User: The target, a cupin type-2 domain-containing protein, has this sequence: MPGYSARPPAIPTLLVDDAVVRVTRWDFEPGAATGHHVHGMGYVVVTMTECEFLIEDATGEHRLKRPVGEVYRRDAGVEHNVINGGKKPMSFIEIEYK

The starting binder is this nanobody, numbered sequentially along its chain: QVQLVESGGGSVQAGGSLRLSCAASGNTLSDYPVGWFRQAPGKEREGVAALLASSGVTYYADSVKGRFTVSLDNAKNTVYLQMNSLKPEDTALYYCAAMEPFPSFVTLEERWYAYWGQGTQVTVSA

Here is the predicted structure of the unmutated complex.
């Protein structure tokens, strides 16, 4: 799909998918992005590296840096584009509860 | 494998309405993110509306918000795009597409969509 997105794609890897949870590892090269999306499930994030996020949402662009091993939760319905705003690869685990 | 067949395209005057259908065979669409895309002559294909029916999540392009509605009829395994207040700018070949049910998000970016219908033409005259 050349020309539709200028950023390399973020890469999801399915780790667990059963009746109660789905667990995904996300890997981002520098500048990689998920693209704009709306989450279908609530989820917990655990950073596996230092993550220099660039987040685009309805309120604009937000830059934030999270250390390795940080944990946080988001609700279903979150709408954003998640981008690796740093110069190093970043990764995190996303745990979606069903 | 999901196979998708669109229908309901046609010609209509500006201000009119059309409802497109996307019937699926094989798997139940309620667990698949389903999107509608369109391509006007000489333009890149663009996302219009998307739905993940099991979670009730929808996503609309700004150009169609308030005019188009995406929905699912589970009994018929069919996703609809209700298009109201149509404008000549809505003229395009409209495609239905589905993602694998992983990841569990709803997007208008076509690179995530694995299964595609053949398209149905919508023509809106001034």

Where does it sit?

Advisor: Its CDR3 runs along target residues T34 to G40 and reaches P12, R22 and W26, while CDR2 lies against V38 and G40. All structures and binding effects here are a model's predictions, not measurements.

User: In CDR3, E109 rests on target G35 and hydrogen-bonds to the H36 backbone. Summarise the predicted consequence of E to D at position 109.

Advisor: Essentially unaltered binding. The shorter D only grazes target T34 and G35, and binder Y59 and R111 lose some contacts, suggesting these matter little. The starting design remains the running best.

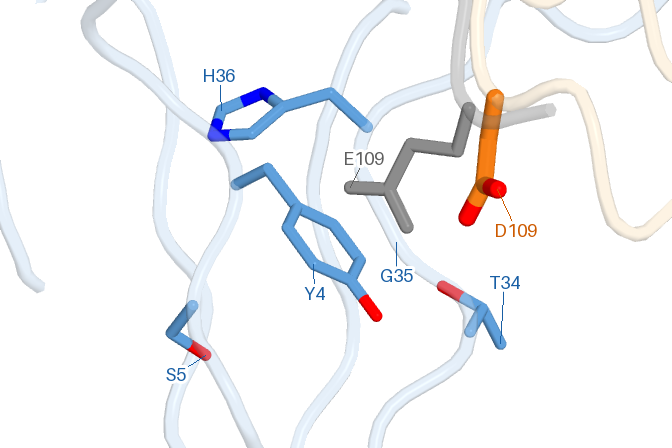
E to D at position 109 near target T34, G35 and H36, with the old side chain gray, the new one orange and the target blue. Only one of the repeated predictions is pictured each time, with dashes for its possible hydrogen bonds; a bond that most other predictions lack is treated as absent in the text.

User: Binder R111 touches target P9 and bonds to the backbone of A33 and T34. Does R to N at position 111 impair predicted binding?

Advisor: No, it stays about level. N makes no lasting target contact, so the long arginine appears dispensable.

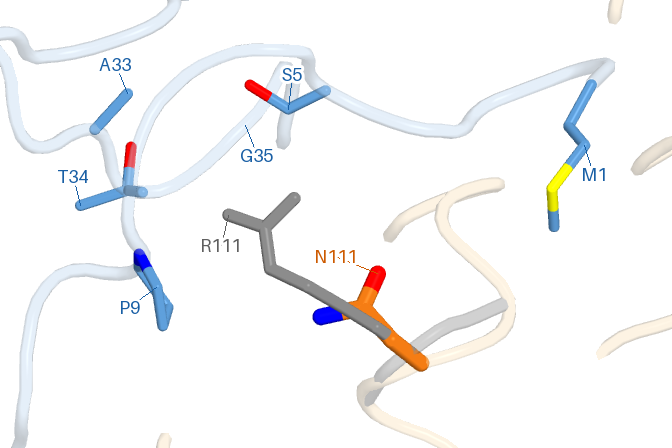
R to N at position 111, near target P9, A33 and T34.

User: If E to T at position 109, beside target G35 and H36, were the only change, would predicted binding remain the same?

Advisor: Yes, roughly. T just brushes those residues, and binder R111 loses its bond to target T34. The negative charge seems unnecessary.

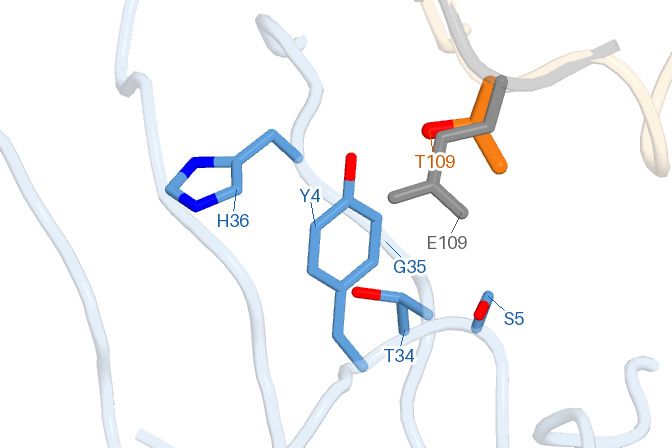
E to T at position 109, near target G35 and H36.

User: Binder P103 lies against target W26. Summarise the effect of P to F at position 103.

Advisor: Greatly enhanced predicted binding, making this the running best. F settles on target P12, plausibly because an aromatic ring covers that nonpolar surface well. Binder F102 leaves target P12, R22 and T24 but gains a backbone bond to R22, while binder S55 and V57 gain contacts with target G40. The benefit may partly come from this resettling.

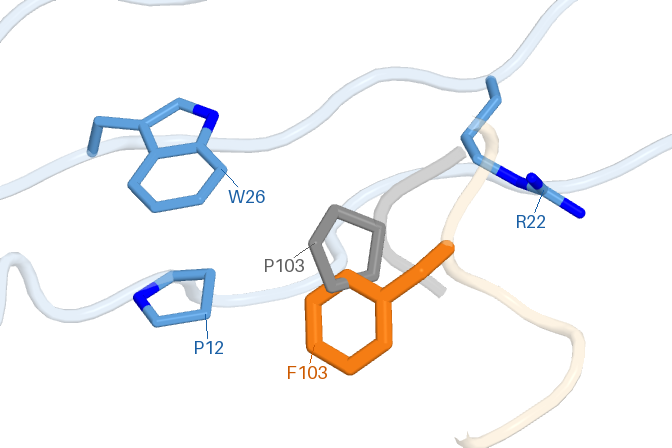
P to F at position 103, among target P12, R22 and W26.

User: Next come Y to L at position 59, S to I at position 104 and R to Y at position 111. Y59, in CDR2, contacts target H36, V38 and E79; S104 touches M41 and bonds to G40 and E96; R111 contacts P9, A33 and T34. Do they impair binding?

Advisor: Yes, severely in the prediction, and no reliable pose emerges. Isoleucine cannot form serine's side-chain bond, which may contribute, but no replacement is isolated.

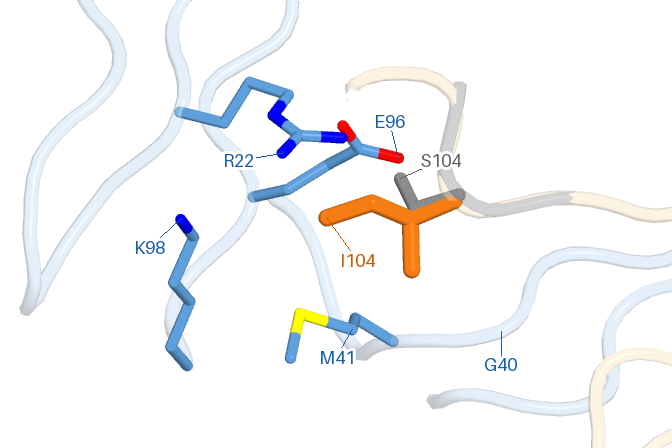
S to I at position 104, near target G40, M41 and E96.

User: Binder F102 contacts target L14 and R22, T107 bonds to the H36 backbone and touches H37, and E109 rests on G35. With F to W at position 102, T to L at position 107 and E to Q at position 109, would binding remain the same?

Advisor: No, it is predicted to fall sharply, with no dependable placement of the binder. Losing the T107 hydroxyl is one possible cause among several.

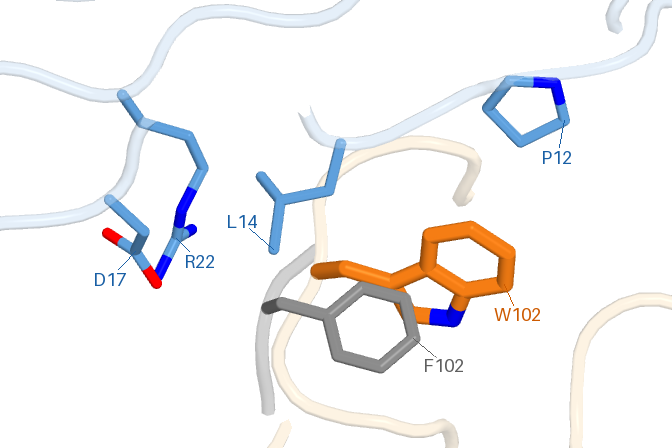
F to W at position 102, laid onto the earlier design's pose near target L14 and R22.

User: Summarise Y to V at position 59, F to R at position 102 and R to G at position 111. The old residues meet target H36, V38 and E79; L14 and R22; and P9, A33 and T34, respectively.

Advisor: Enhanced predicted binding, and all three enter the running best. V59 touches only target V38, R102 keeps the contacts F had, and G111 has no stable contact. These contacts do not explain the gain, and no single replacement can take credit.

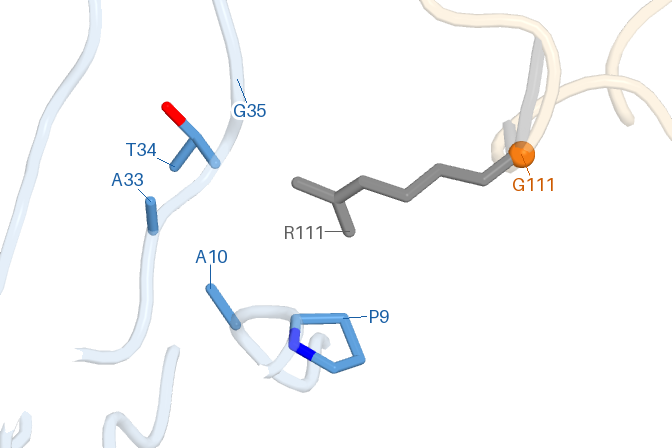
R to G at position 111, near target P9, A33 and T34.

User: Binder V59 touches target V38, E109 touches G35, and S104 contacts M41 and bonds to R22, E96 and G40. Do V to Y at position 59, S to G at position 104 and E to L at position 109 impair binding?

Advisor: Yes, predicted binding is heavily impaired. Y59 recovers target H36 and E79, and L109 rests on G35, but G104 keeps only the backbone bond to G40. The missing serine contacts may be responsible.

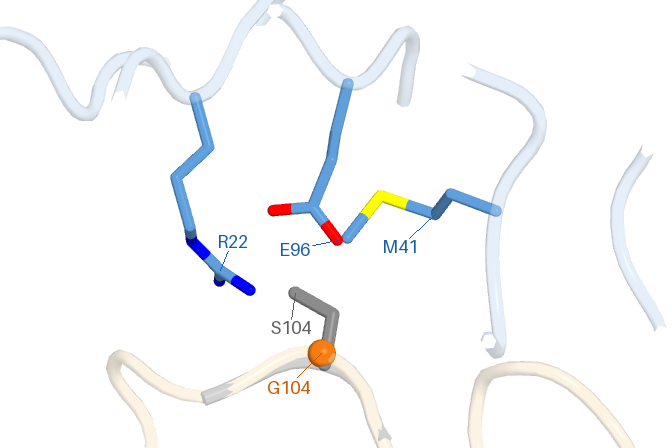
S to G at position 104, near target R22, M41 and E96.

User: If S to G at position 104 were the only difference, replacing that partner of target R22, M41 and E96, would binding remain the same?

Advisor: No, it is expected to decrease greatly. Again only the bond to target G40 survives. In this loop, the serine hydroxyl seems important for engaging the target's charged R22 and E96.

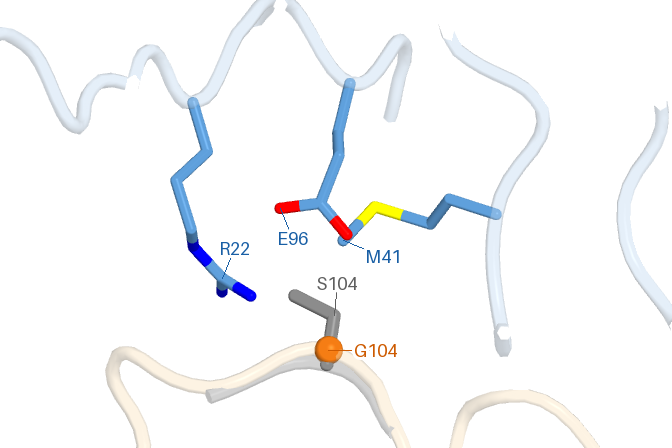
S to G at position 104 alone, beside target R22, M41 and E96.

User: Binder P101 bonds through its backbone to target R22. Summarise P to A at position 101, with V to Y at position 59 by target V38, and S to G at position 104 by R22 and E96.

Advisor: Much reduced predicted binding. Y59 reaches target E79 and the G104 backbone bonds to G40 and E96, but A101 hardly meets R22. Contacts with target L14, V38 and G40 are lost elsewhere, perhaps because the loop loosens.

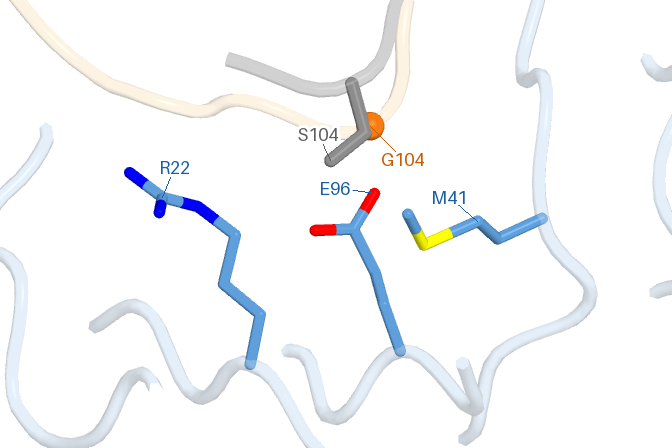
S to G at position 104, with target R22, M41 and E96.

User: Does S to L at position 104, where serine bonds to target R22, G40 and E96, impair binding?

Advisor: Yes, the predicted loss is large, and the pose becomes uncertain. A bulky hydrocarbon probably fits poorly between the charged target residues.

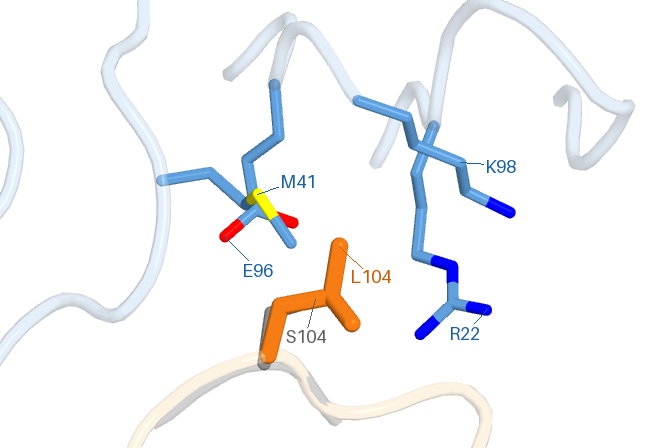
S to L at position 104, near target R22, M41 and E96.

User: Binder F105 lies against target W26 and H37. If F to Y at position 105 were the only difference, would binding remain the same?

Advisor: No, it would drop steeply in the model. Y adds contact with target H39 and bonds to E94, but binder S104 loses its bond to target E96, and S55 and V57 lose contacts with G40. Accommodating the hydroxyl may displace the binder.

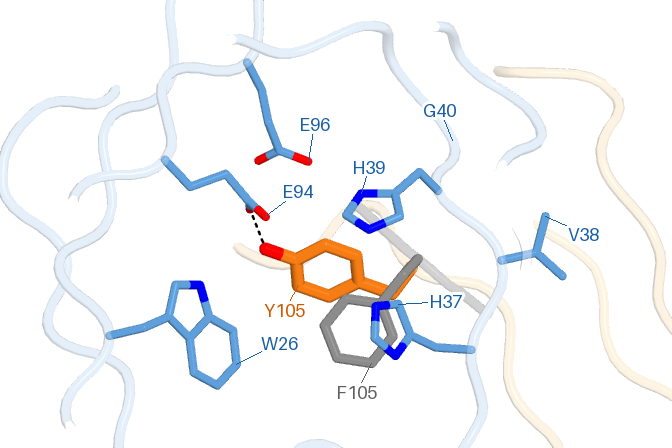
F to Y at position 105, among target W26, H37, H39 and E94.

User: Summarise V to L at position 57, V to Y at position 59 and E to L at position 109. Both valines touch target V38, V57 also meets G40, and E109 touches G35.

Advisor: Reduced predicted binding. Y59 adds target H36 and E79, and L109 adds Y4, but L57 loses G40 and binder S104 loses its bond to E96. Those losses may outweigh the additions.

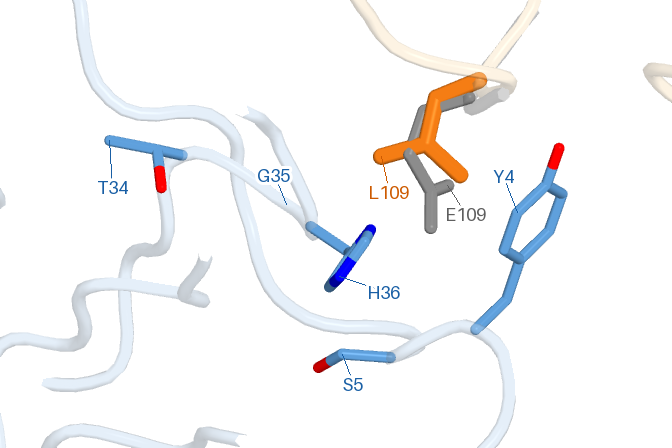
E to L at position 109, near target Y4 and G35.

User: Binder T107 bonds to the target H36 backbone and touches H37. Does T to Q at position 107 impair binding?

Advisor: Yes, predicted binding weakens. Q keeps target H37 but bonds to the T34 backbone instead, and binder S104, E109 and W112 each lose contact with a target partner. The short threonine probably holds the loop in better register.

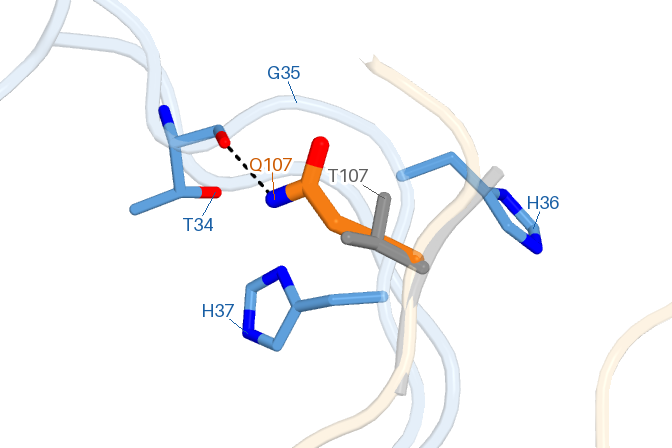
T to Q at position 107, alongside target T34, H36 and H37.

User: Take P to A at position 101, R to Q at position 102 and S to T at position 104. All three old residues bond to target R22; R102 also touches L14, and S104 contacts G40, M41 and E96. Would binding remain the same?

Advisor: No, a large decrease is predicted. Q102 keeps the arginine's contacts and T104 still bonds to target G40 and E96, but it only presses against R22, which A101 scarcely reaches. Binder V57 also leaves target V38. Poorer bonding to R22 is a possible cause.

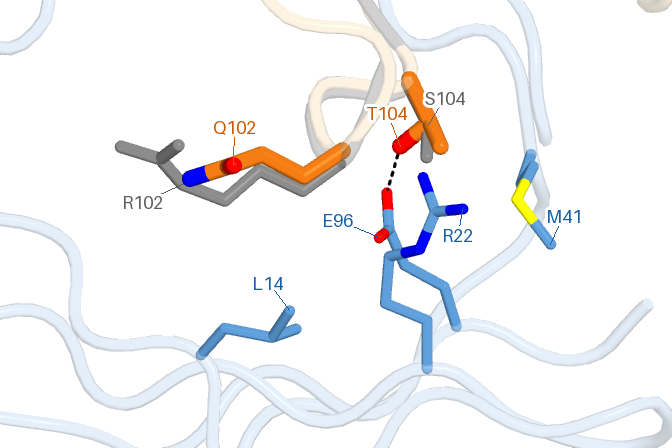
S to T at position 104 and R to Q at position 102, near target L14, R22 and E96.

User: Summarise S to P at position 104, where serine's backbone pairs with target G40 and its side chain lies by R22 and E96.

Advisor: Greatly reduced predicted binding, without a trustworthy pose. Proline lacks both a hydroxyl and a backbone NH, and its ring may distort the loop.

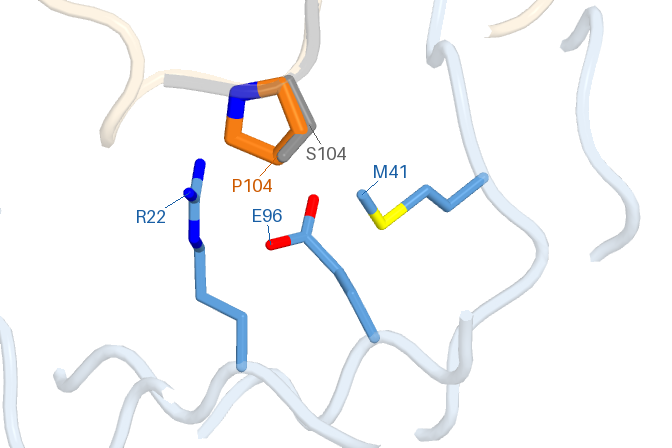
S to P at position 104, near target R22, M41 and E96.

User: Binder S55, V106 and T107 bond to the backbone of target G40, V38 and H36, respectively. Do S to Q at position 55, V to R at position 106 and T to N at position 107 impair binding?

Advisor: Yes, badly in the prediction, and no clear pose is found. Larger side chains may disrupt this close approach to the target backbone, though their separate effects are unknown.

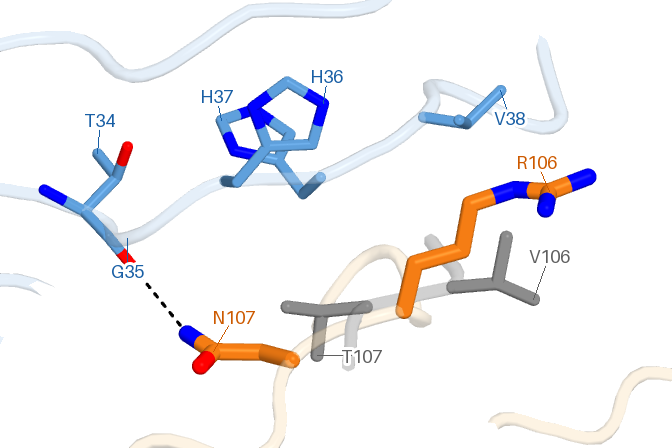
V to R at position 106 and T to N at position 107, along target H36, H37 and V38.

User: Binder S104 contacts target R22, G40, M41 and E96, F105 touches W26 and H37, and E109 touches G35. With S to G at position 104, F to W at position 105 and E to L at position 109, would binding remain the same?

Advisor: No, it is predicted to increase, so this becomes the running best. The G104 backbone bonds to target G40, M41 and E96, W105 covers W26, H37 and H39, and L109 adds Y4. Binder F103 reaches target W26, and R102 trades L14 for a salt bridge with D17, despite nearing the like-charged R22. Binder S55 and P101 lose their hydrogen bonds.

Glycine fares badly alongside F105, so its flexibility may pay off only when the larger tryptophan reseats the loop. That is an inference, since tryptophan is never tried alone.

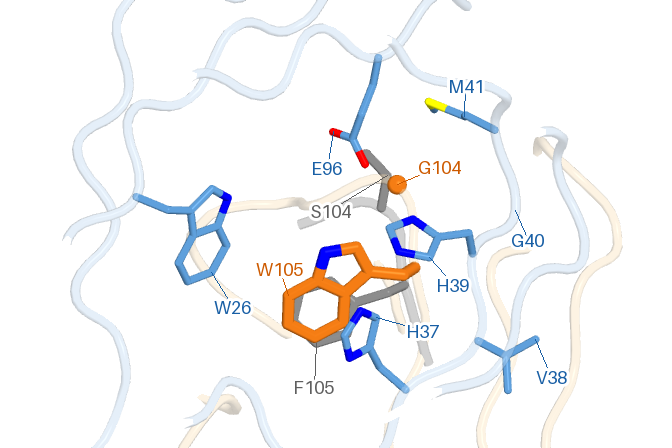
S to G at position 104 and F to W at position 105, among target W26, H39, G40 and E96.

User: Which design is best overall?

Advisor: That last variant, predicted to bind far better than the start, with a confidently modelled interface: QVQLVESGGGSVQAGGSLRLSCAASGNTLSDYPVGWFRQAPGKEREGVAALLASSGVTVYADSVKGRFTVSLDNAKNTVYLQMNSLKPEDTALYYCAAMEPRFGWVTLLEGWYAYWGQGTQVTVSA

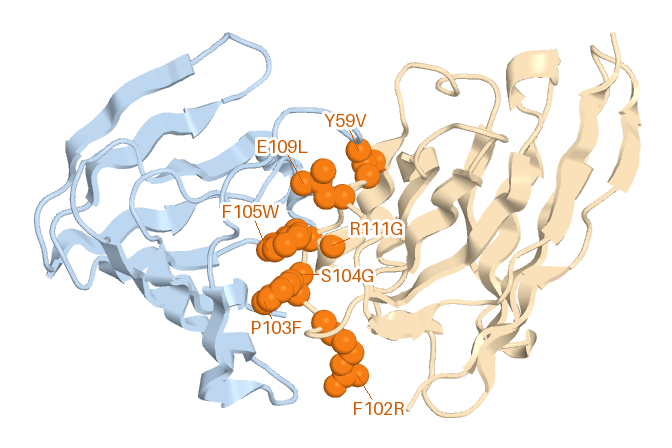
The final complex, with the target pale blue, the binder pale orange and side chains that differ from the start as orange spheres.

User: What does this target want from a binder?

Advisor: The predictions favor aromatic CDR3 side chains over target P12, W26 and H37: F103, the clearest single gain, together with W105 and the unchanged W112. They also favor backbone pairing of binder positions 104 and 106 with target G40 and V38, and a short hydroxyl side chain at 107 for the H36 backbone.

Position 104 should be small: serine alongside F105, or glycine alongside W105 and L109. R102 can pair with target D17, and compact S55, V57 and V59 suit the surface around target V38 and G40. Positions 109 and 111 are more forgiving.

The predictions argue against leucine or proline at 104, tyrosine at 105 and glutamine at 107. Extra contacts are a poor guide when they cost the loop its existing hydrogen bonds.